# A minibinder against the cyanophage Pam3 plug protein gp18

The target was a gp18 domain-containing plug protein from the baseplate of cyanophage Pam3, possibly a single domain of the full protein.

Target sequence: MNLQEIPLTPNNQHFSITLAGQLLNMRIIWRDAAGWVMDLMNSADEVLISGAPLVPGVDLLAQYKHLGIKGALVVAVENTAEQYPSKTNLGLASHLYFIPESP

The site comprised the target's N-terminal segment and nearby strands and loops. The starting binder, 78 residues long, laid two helices against this surface and paired its third strand with the target's first.

Starting binder: DLLNLSFSELIKFFIEQGDEKGLNKFIQYMKKNGKEFKEDEFEIKIDEDDIYASPLKLKTYDFSEEDRKEFIRKYYLQ

Structure prediction before any mutation:
């Protein structure tokens, strides 16, 4: 059993990543009204998920199970005064996790 | 019975209950008690517009079923 952390920083970022054996490209961008948002692309940069906000307590992939990514993508915020991923706490007090689907 | 749920099933349970604090405590417990895969310290580089940067490497925490059950006993059953 394992827990995987995607080590973000409080910056706009764009990187490749392997989740459950799928090679993907992920982009995390701060948008003033929406906070941190995620775009997820396949290895050919075709958009799979666009503008998904990093909201704690939900599976960001819940509406995208048809993509075949076998796991949950979850935001959690440590016990701080800020209870959400703020512009400055991303990767510090707020974290993005991938939980592979359990055999 | 919560003790028999898998790790992913417990994550789903916390999400379905809207128990954000419980979810965070569960994740932090597993990070603390899990065995992190040892690697040299390196922050994966962040490149705002450069997709050909090195792939972002995940931090992986391995944990036992007993670690999961211990959390449930402490958090829910006290």
């Amino acid at each position: 059993m394992n827990l995987q952390e995607i080590p973000l920083t409080p910056n706009n970022q764009h990187f490749s990543i392997t989740l459950a054996g799928q090679l993907l490209n992920m982009r995390i961008i701060w948008r003033d009204a929406a906070g941190w948002v995620m775009d997820l692309m396949n290895s050919a940069d075709e958009v799979l998920i666009s503008g998904a906000p990093l909201v704690p307590g939900v599976d960001l992939l819940a509406q995208y199970k048809h993509l075949g990514i076998k796991g949950a993508l979850v935001v959690a915020v440590e016990n701080t005064a800020e209870q959400y991923p703020s512009k400055t706490n991303l990767g510090l007090a707020s974290h993005l996790y991938f939980i592979p689907e359990s055999p | 019975d919560l003790l028999n749920l898998s790790f992913s099933e417990l994550i789903k349970f916390f999400i379905e209950q809207g128990d954000e604090k419980g979810l965070n405590k569960f994740i932090q417990y597993m990070k603390k008690n899990g065995k992190e895969f040892k690697e040299d310290e390196f922050e994966i580089k962040i490149d705002e517009d450069d997709i050909y940067a090195s792939p972002l490497k995940l931090k992986t925490y391995d944990f036992s079923e007993e670690d999961r059950k211990e959390f449930i006993r402490k958090y829910y059953l006290q």

All structures and binding effects described here came from computation, and none from experiment. A script chose the edits, applying each set to the best binder so far, called the incumbent.

## The outer loops and the helical face

The first variant, E43L, was predicted to improve binding and became the incumbent. Neither glutamate nor leucine at this binder loop position kept a lasting contact with the target, so the contacts did not explain the gain.

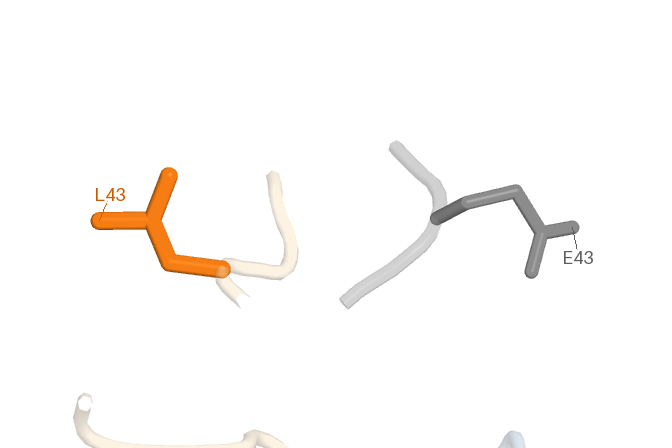
E43L is shown with the old binder laid onto the new pose, the old side chain gray and the new one orange; target residues, blue in the close-ups, are here too distant to be drawn. Dashes in these pictures mark polar contacts in a single prediction; a bond that most other predictions lack is treated as absent in the text.

With S8F, D47E and E48S, predicted affinity increased, and all three edits were carried forward. In the first helix, serine 8 had hydrogen-bonded to the backbone of target S102. Phenylalanine instead lay across target G71, A72, I99 and E101, where the small glycine and alanine plausibly left room for a flat ring. Binder positions 47 and 48, in the second strand, stayed clear of the target. S8F was thus the likeliest contributor, although it was not tested alone.

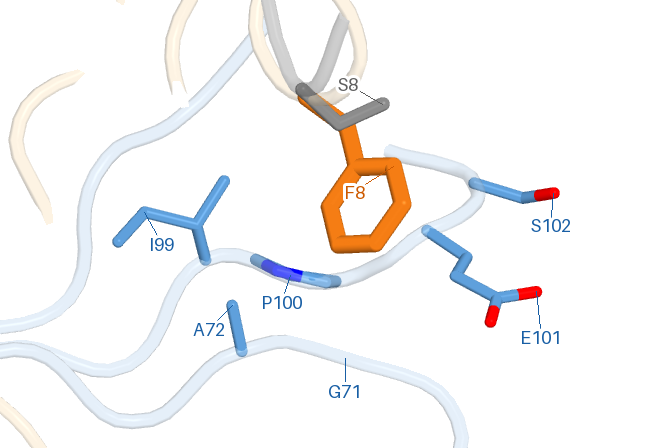
S8F is shown with target G71, A72, I99, P100, E101 and S102.

The combination K31E, D49S and I51A was predicted to impair binding severely and was discarded. From the second helix, K31 had formed a salt bridge with target E5 while touching target L3 and Y97. Glutamate preserved a hydrogen bond to that tyrosine but set a negative charge beside E5, probably turning attraction into repulsion. In a binder loop, I51A also removed a contact with target H14, while position 49 engaged nothing before or after.

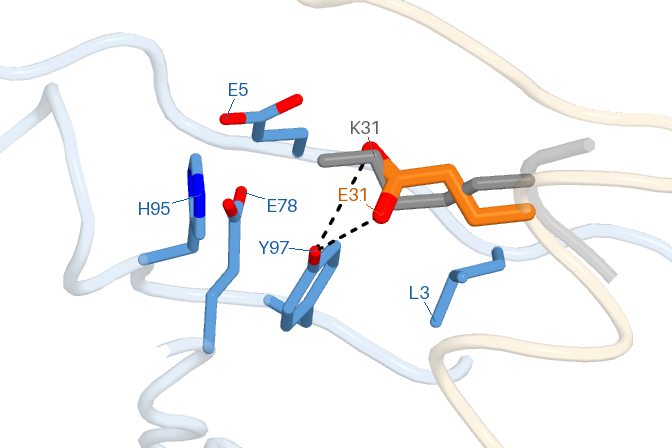
K31E is shown with target L3, E5, E78, H95 and Y97.

N24R, S54E and D62E left predicted affinity essentially unchanged, and the incumbent stood. Position 24, in the second helix, traded glancing contacts with target A76 through N79 for one with target T80. Position 62, in the third strand, lost a hydrogen bond to the backbone of target M1, and loop position 54 remained unengaged. New contacts elsewhere, including a backbone bond from binder I44 to target S16, may have offset the loss.

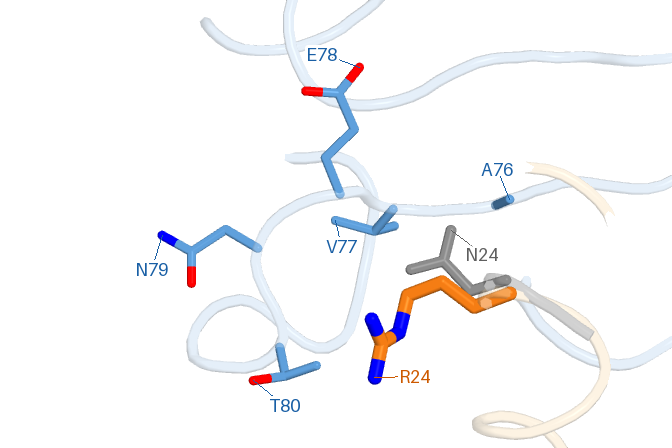
N24R is shown with target residues A76 through T80.

## The strand edges and the target's N terminus

For I51Q, L58K and T60Y, predicted affinity decreased sharply, and the variant was dropped. In the incumbent, loop residue I51 had rested against target H14, loop residue L58 against target I6 and I17, and strand residue T60 against target N2. The variant could not be placed reliably on the target, so its contacts were unknown. A lysine charge beside two isoleucines may have been costly, but that remained conjecture.

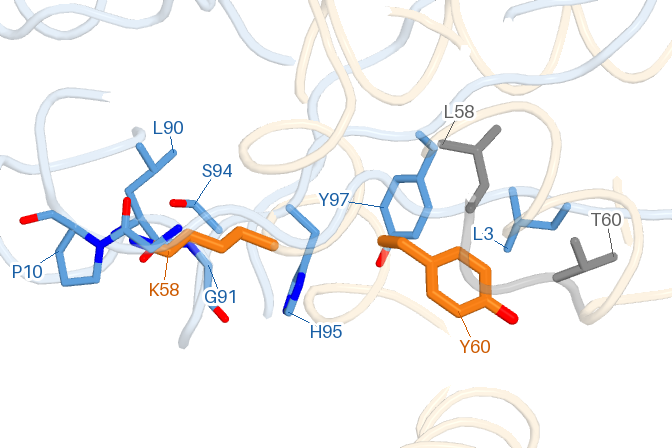
L58K and T60Y are shown with the variant laid onto the earlier design's pose, among target residues including L3, T9, P10, H95 and Y97.

Together, F7P, K45L and F63I were predicted to improve binding, giving a new incumbent. In the first helix, F7 had touched target M1, N2, L3 and I99, whereas proline reached only N2. Loop position 63 shifted its backbone hydrogen bond from target M1 to N2. In the second strand, position 45 gave up a hydrogen bond to target T9 and merely brushed target H14 and F15.

Its neighbours, however, engaged: binder I44 and E47 paired backbones with target S16 and H14, respectively, and binder I46 met target F15. Such pairing satisfies the exposed amides and carbonyls of a strand edge and may have outweighed the lost contacts, though no single edit could be credited.

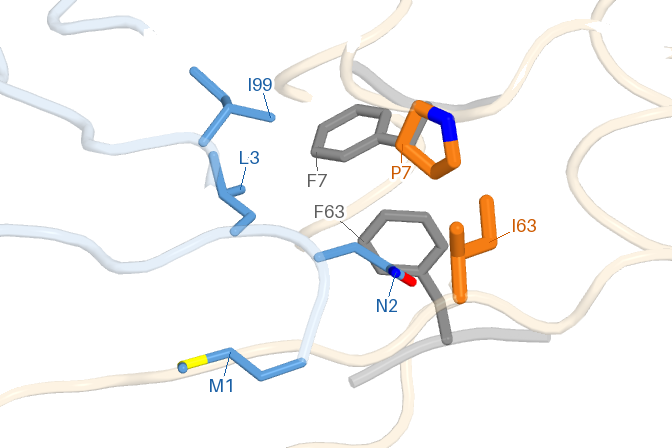
F7P and F63I are shown with target M1, N2, L3 and I99.

E41A, D62S and the reversion I63F brought a large decrease in predicted affinity and were not kept. Binder D62 and I63 had both hydrogen-bonded to target N2, while their replacements only grazed the N terminus. Loop position 41 lost a faint contact with target Q4. A looser hold on the target's first residues was a plausible cause.

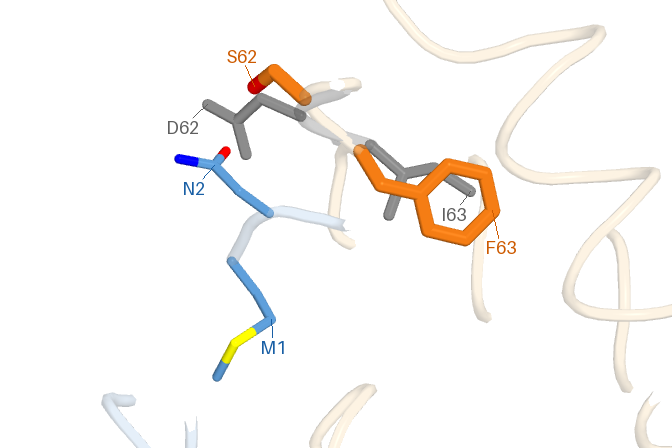
D62S and I63F are shown with target M1 and N2.

## The helix contacts and the loop after the second strand

A variant bearing F8M, M30I and L56V was predicted to impair binding greatly and was set aside. Methionine 8 covered most of the ring's patch but missed target P100. In the second helix, isoleucine 30 kept target L3 and added M1, while loop position 56 stayed marginal against target P7. Binder D49 also lost its backbone bond to target N12. A flexible chain may have suited the patch less well than a ring, but the accompanying edits blurred that comparison.

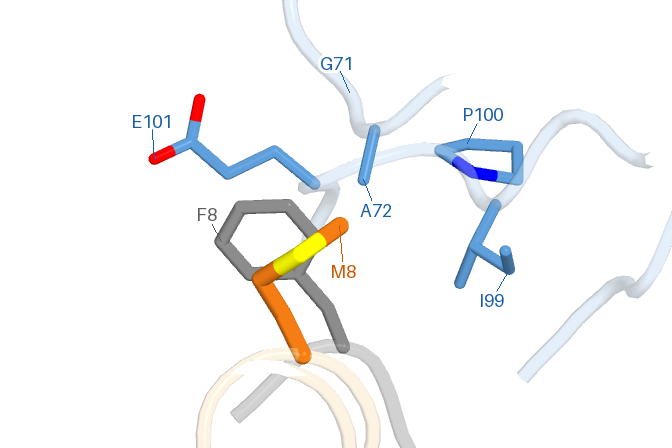
F8M is shown with target G71, A72, I99, P100 and E101.

Under the single edit E20Q, predicted affinity decreased steeply, so glutamate stayed. This second-helix residue had lain against target loop residues P56 and G57, and glutamine retained only P56. Binder L23 also lost target G57, and binder E47 lost its pairing with target H14. Because the two side chains are nearly equal in size, the charge probably mattered, although no salt bridge to the target showed why.

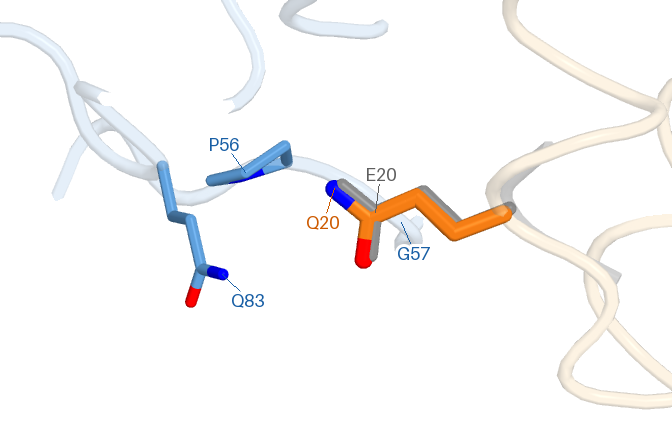
E20Q is shown with target P56, G57 and Q83.

K12A, M30A and F37Y were predicted to impair binding, and the incumbent remained. Trimming K12, in the first helix, removed a salt bridge with target D59, though it also relieved a close approach to the positive target K65. Alanine 30 scarcely reached target L3, and tyrosine 37, in the first strand, lost phenylalanine's contact with target M1. Each edit surrendered something, so any could have contributed.

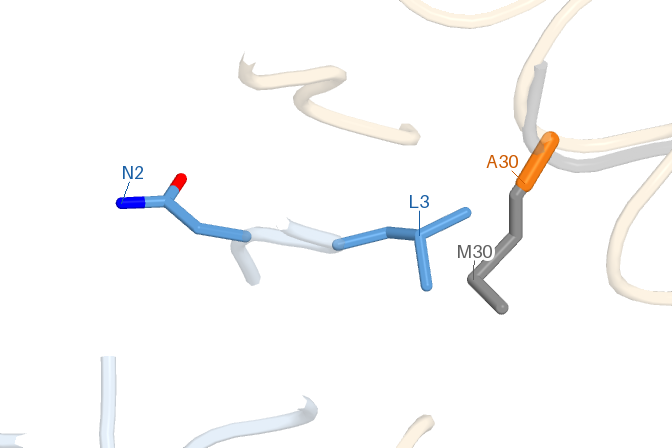
M30A is shown with target N2 and L3.

D50Y alone produced a large decrease in predicted affinity and was rejected. Aspartate in this binder loop had sat against target N11, whereas tyrosine only skimmed target H14. The adjoining second strand lost its backbone bonds to target H14 and S16 and its contact with target F15. The bulky ring may have disturbed a loop shape that kept the strands aligned.

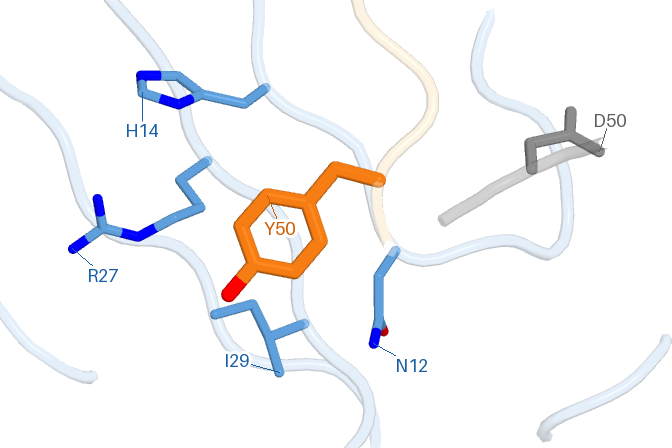
D50Y is shown with the old binder laid onto the new pose, beside target N12, H14, R27 and I29.

The set F8L, S54E and I63L was predicted to impair binding strongly and went no further. Leucine 8, like methionine, failed to reach target P100, again suggesting a preference for the ring. Leucine 63 bonded to the backbone of target M1 in place of N2, and position 54 stayed away from the target. Backbone pairing with target N12 and H14 also lapsed, so the loss could not be assigned to one position.

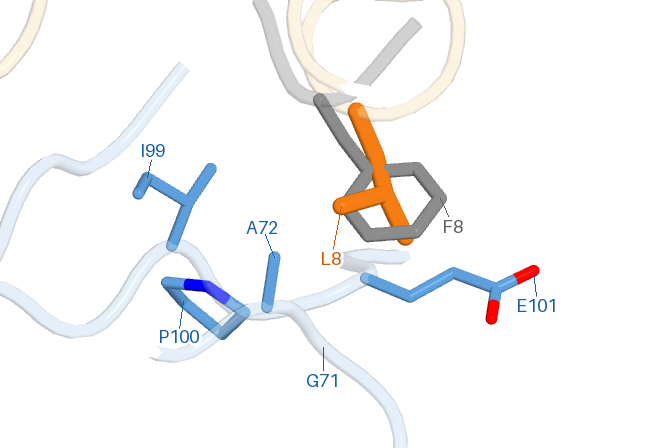
F8L is shown with target G71, A72, I99, P100 and E101.

When E20F, E47S and S48T were combined, predicted affinity decreased, and the incumbent was retained. The two strand positions kept their hydrogen bonds to the backbone of target H14 and N12, and threonine added a contact with target Q13. Phenylalanine 20, however, lost target P56, while binder L23 again left target G57. This was consistent with a preference for glutamate at position 20, although the penalty was smaller than with E20Q.

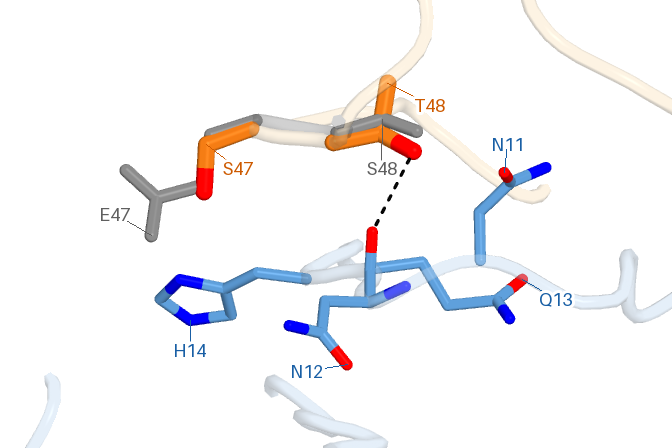
S48T and E47S are shown with target N11, N12, Q13 and H14.

## The approach to the third strand and the neighbouring helices

F42S, L58Q and R68K increased predicted affinity and were adopted. Loop residue L58 had leaned on target Q4 and I6. Glutamine hydrogen-bonded to Q4 and lay against target P7 and I17, apparently suiting a spot that was partly polar and partly hydrophobic. Neither loop position 42 nor position 68, in the third helix, held a contact before or after. L58Q therefore offered the most direct explanation, though indirect effects of the others remained possible.

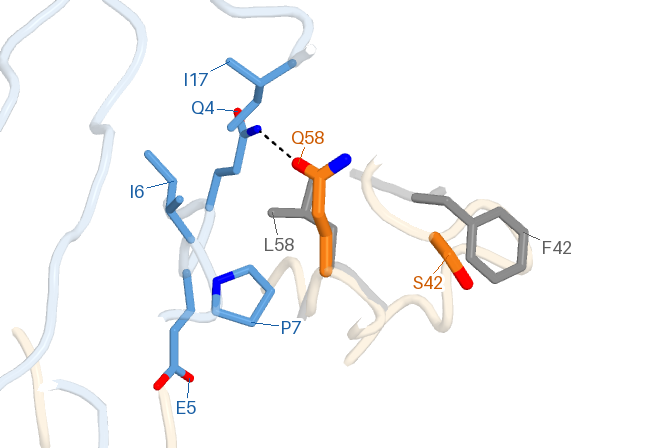
L58Q and F42S are shown with target Q4, E5, I6, P7 and I17.

A variant with I11L, I27Y and K31T was predicted to impair binding markedly and was discarded. Leucine 11, in the first helix, kept target I99 and added V74. In the second helix, I27 had touched only target Y97, whereas tyrosine also reached target L3, V74, A76 and I99. Threonine 31, however, lost both the salt bridge to target E5 and the hydrogen bond to target Y97. Broader contact seemingly failed to replace those polar links, or itself brought crowding.

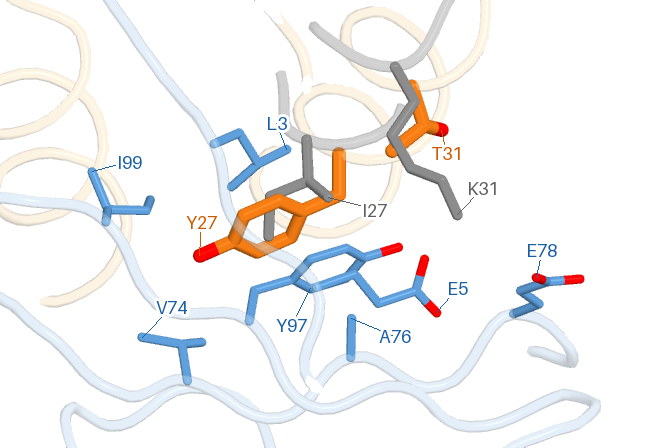
I27Y and K31T are shown with target residues including L3, E5, V74, Y97 and I99.

With I27W, Q58T and Y61R, predicted affinity decreased greatly, leaving the incumbent in place. Tryptophan 27 touched target L3 as well as Y97, but binder E20 and L23 both parted from target G57, perhaps because the large ring displaced their helix. Threonine 58 lost the hydrogen bond to target Q4 and the contact with target I17. In the third strand, arginine 61 still paired with the backbone of target L3, but no longer nestled against that residue or paired with target N2.

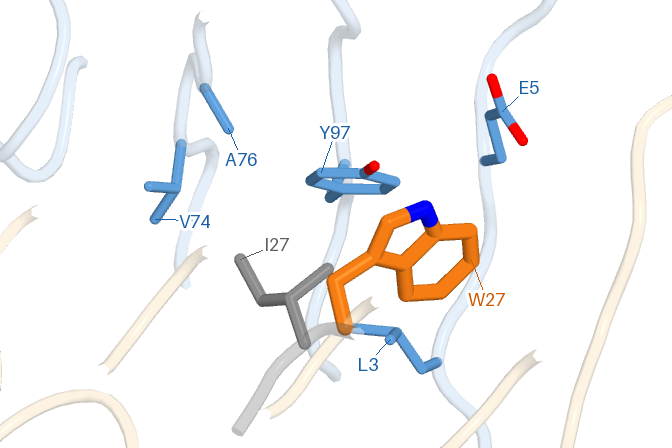
I27W is shown with target L3, E5, V74, A76 and Y97.

P7K, F8Q and K57R were predicted to impair binding heavily and were not adopted. Position 7 moved from target N2 to M1, and loop position 57 remained at the fringe of target P7. Glutamine 8 hydrogen-bonded to the backbone of target P100 but abandoned target G71, A72 and I99. As with the original serine, a polar bond appeared a poor substitute for covering that patch.

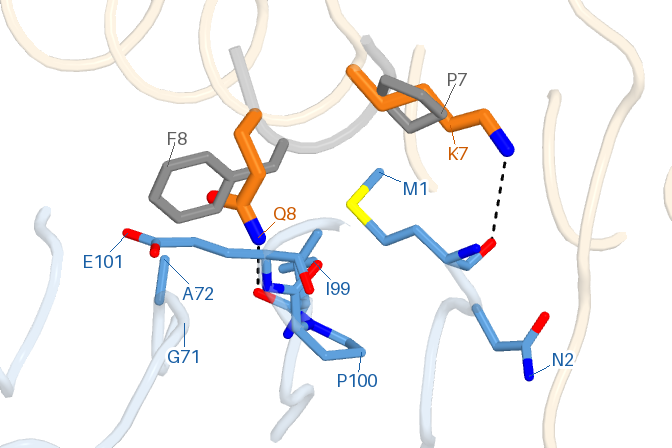
F8Q and P7K are shown with target M1, N2, G71, A72, I99, P100 and E101.

## The interface as a whole

The best design was the incumbent established by F42S, L58Q and R68K, which also carried F7P, S8F, E43L, K45L, D47E, E48S and F63I. Its predicted binding was far better than that of the starting binder, and its interface was modelled with confidence.

Final binder: DLLNLSPFELIKFFIEQGDEKGLNKFIQYMKKNGKEFKEDESLILIESDDIYASPLKQKTYDISEEDKKEFIRKYYLQ

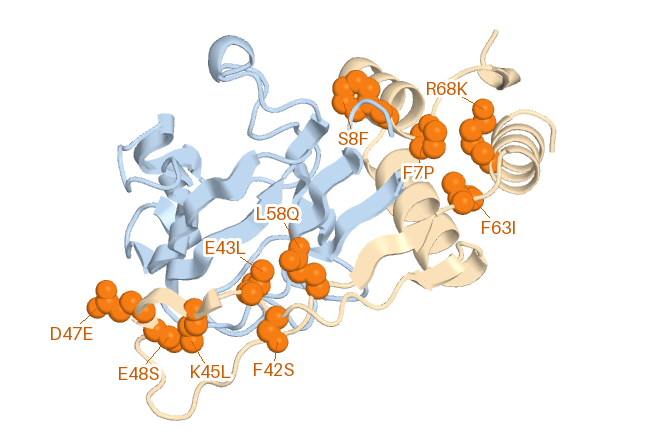
The whole final complex is shown with the target pale blue, the binder pale orange and the side chains that differ from the start as orange spheres.

The predictions favored backbone pairing along two stretches of the target. Binder positions 44, 46, 47 and 49 followed target N12 through S16, and binder positions 59 to 63 followed target M1 through E5. Around them, the preferred side chains were hydrophobic L43 against target P7, F15 and I17, compact D50 beside target N11, the amide of Q58 at target Q4, and D62 and I63 at target N2.

On the helices, the predictions favored aromatic F8 over target G71, A72, I99 and P100, acidic E20 beside target P56 and G57, and long, positive K31 at target E5 and Y97. Nonpolar binder residues I11, I15, L23, I27 and M30 filled out that face.

The clearest changes to avoid, each tested alone, were glutamine at binder position 20 and tyrosine at 50. Combined edits argued more tentatively against removing the ring at 8, the positive charge at 31 or the hydrogen bonds to target N2, and against large aromatics at 27. Added side-chain contact did not raise predicted affinity when it came with the loss of these anchors.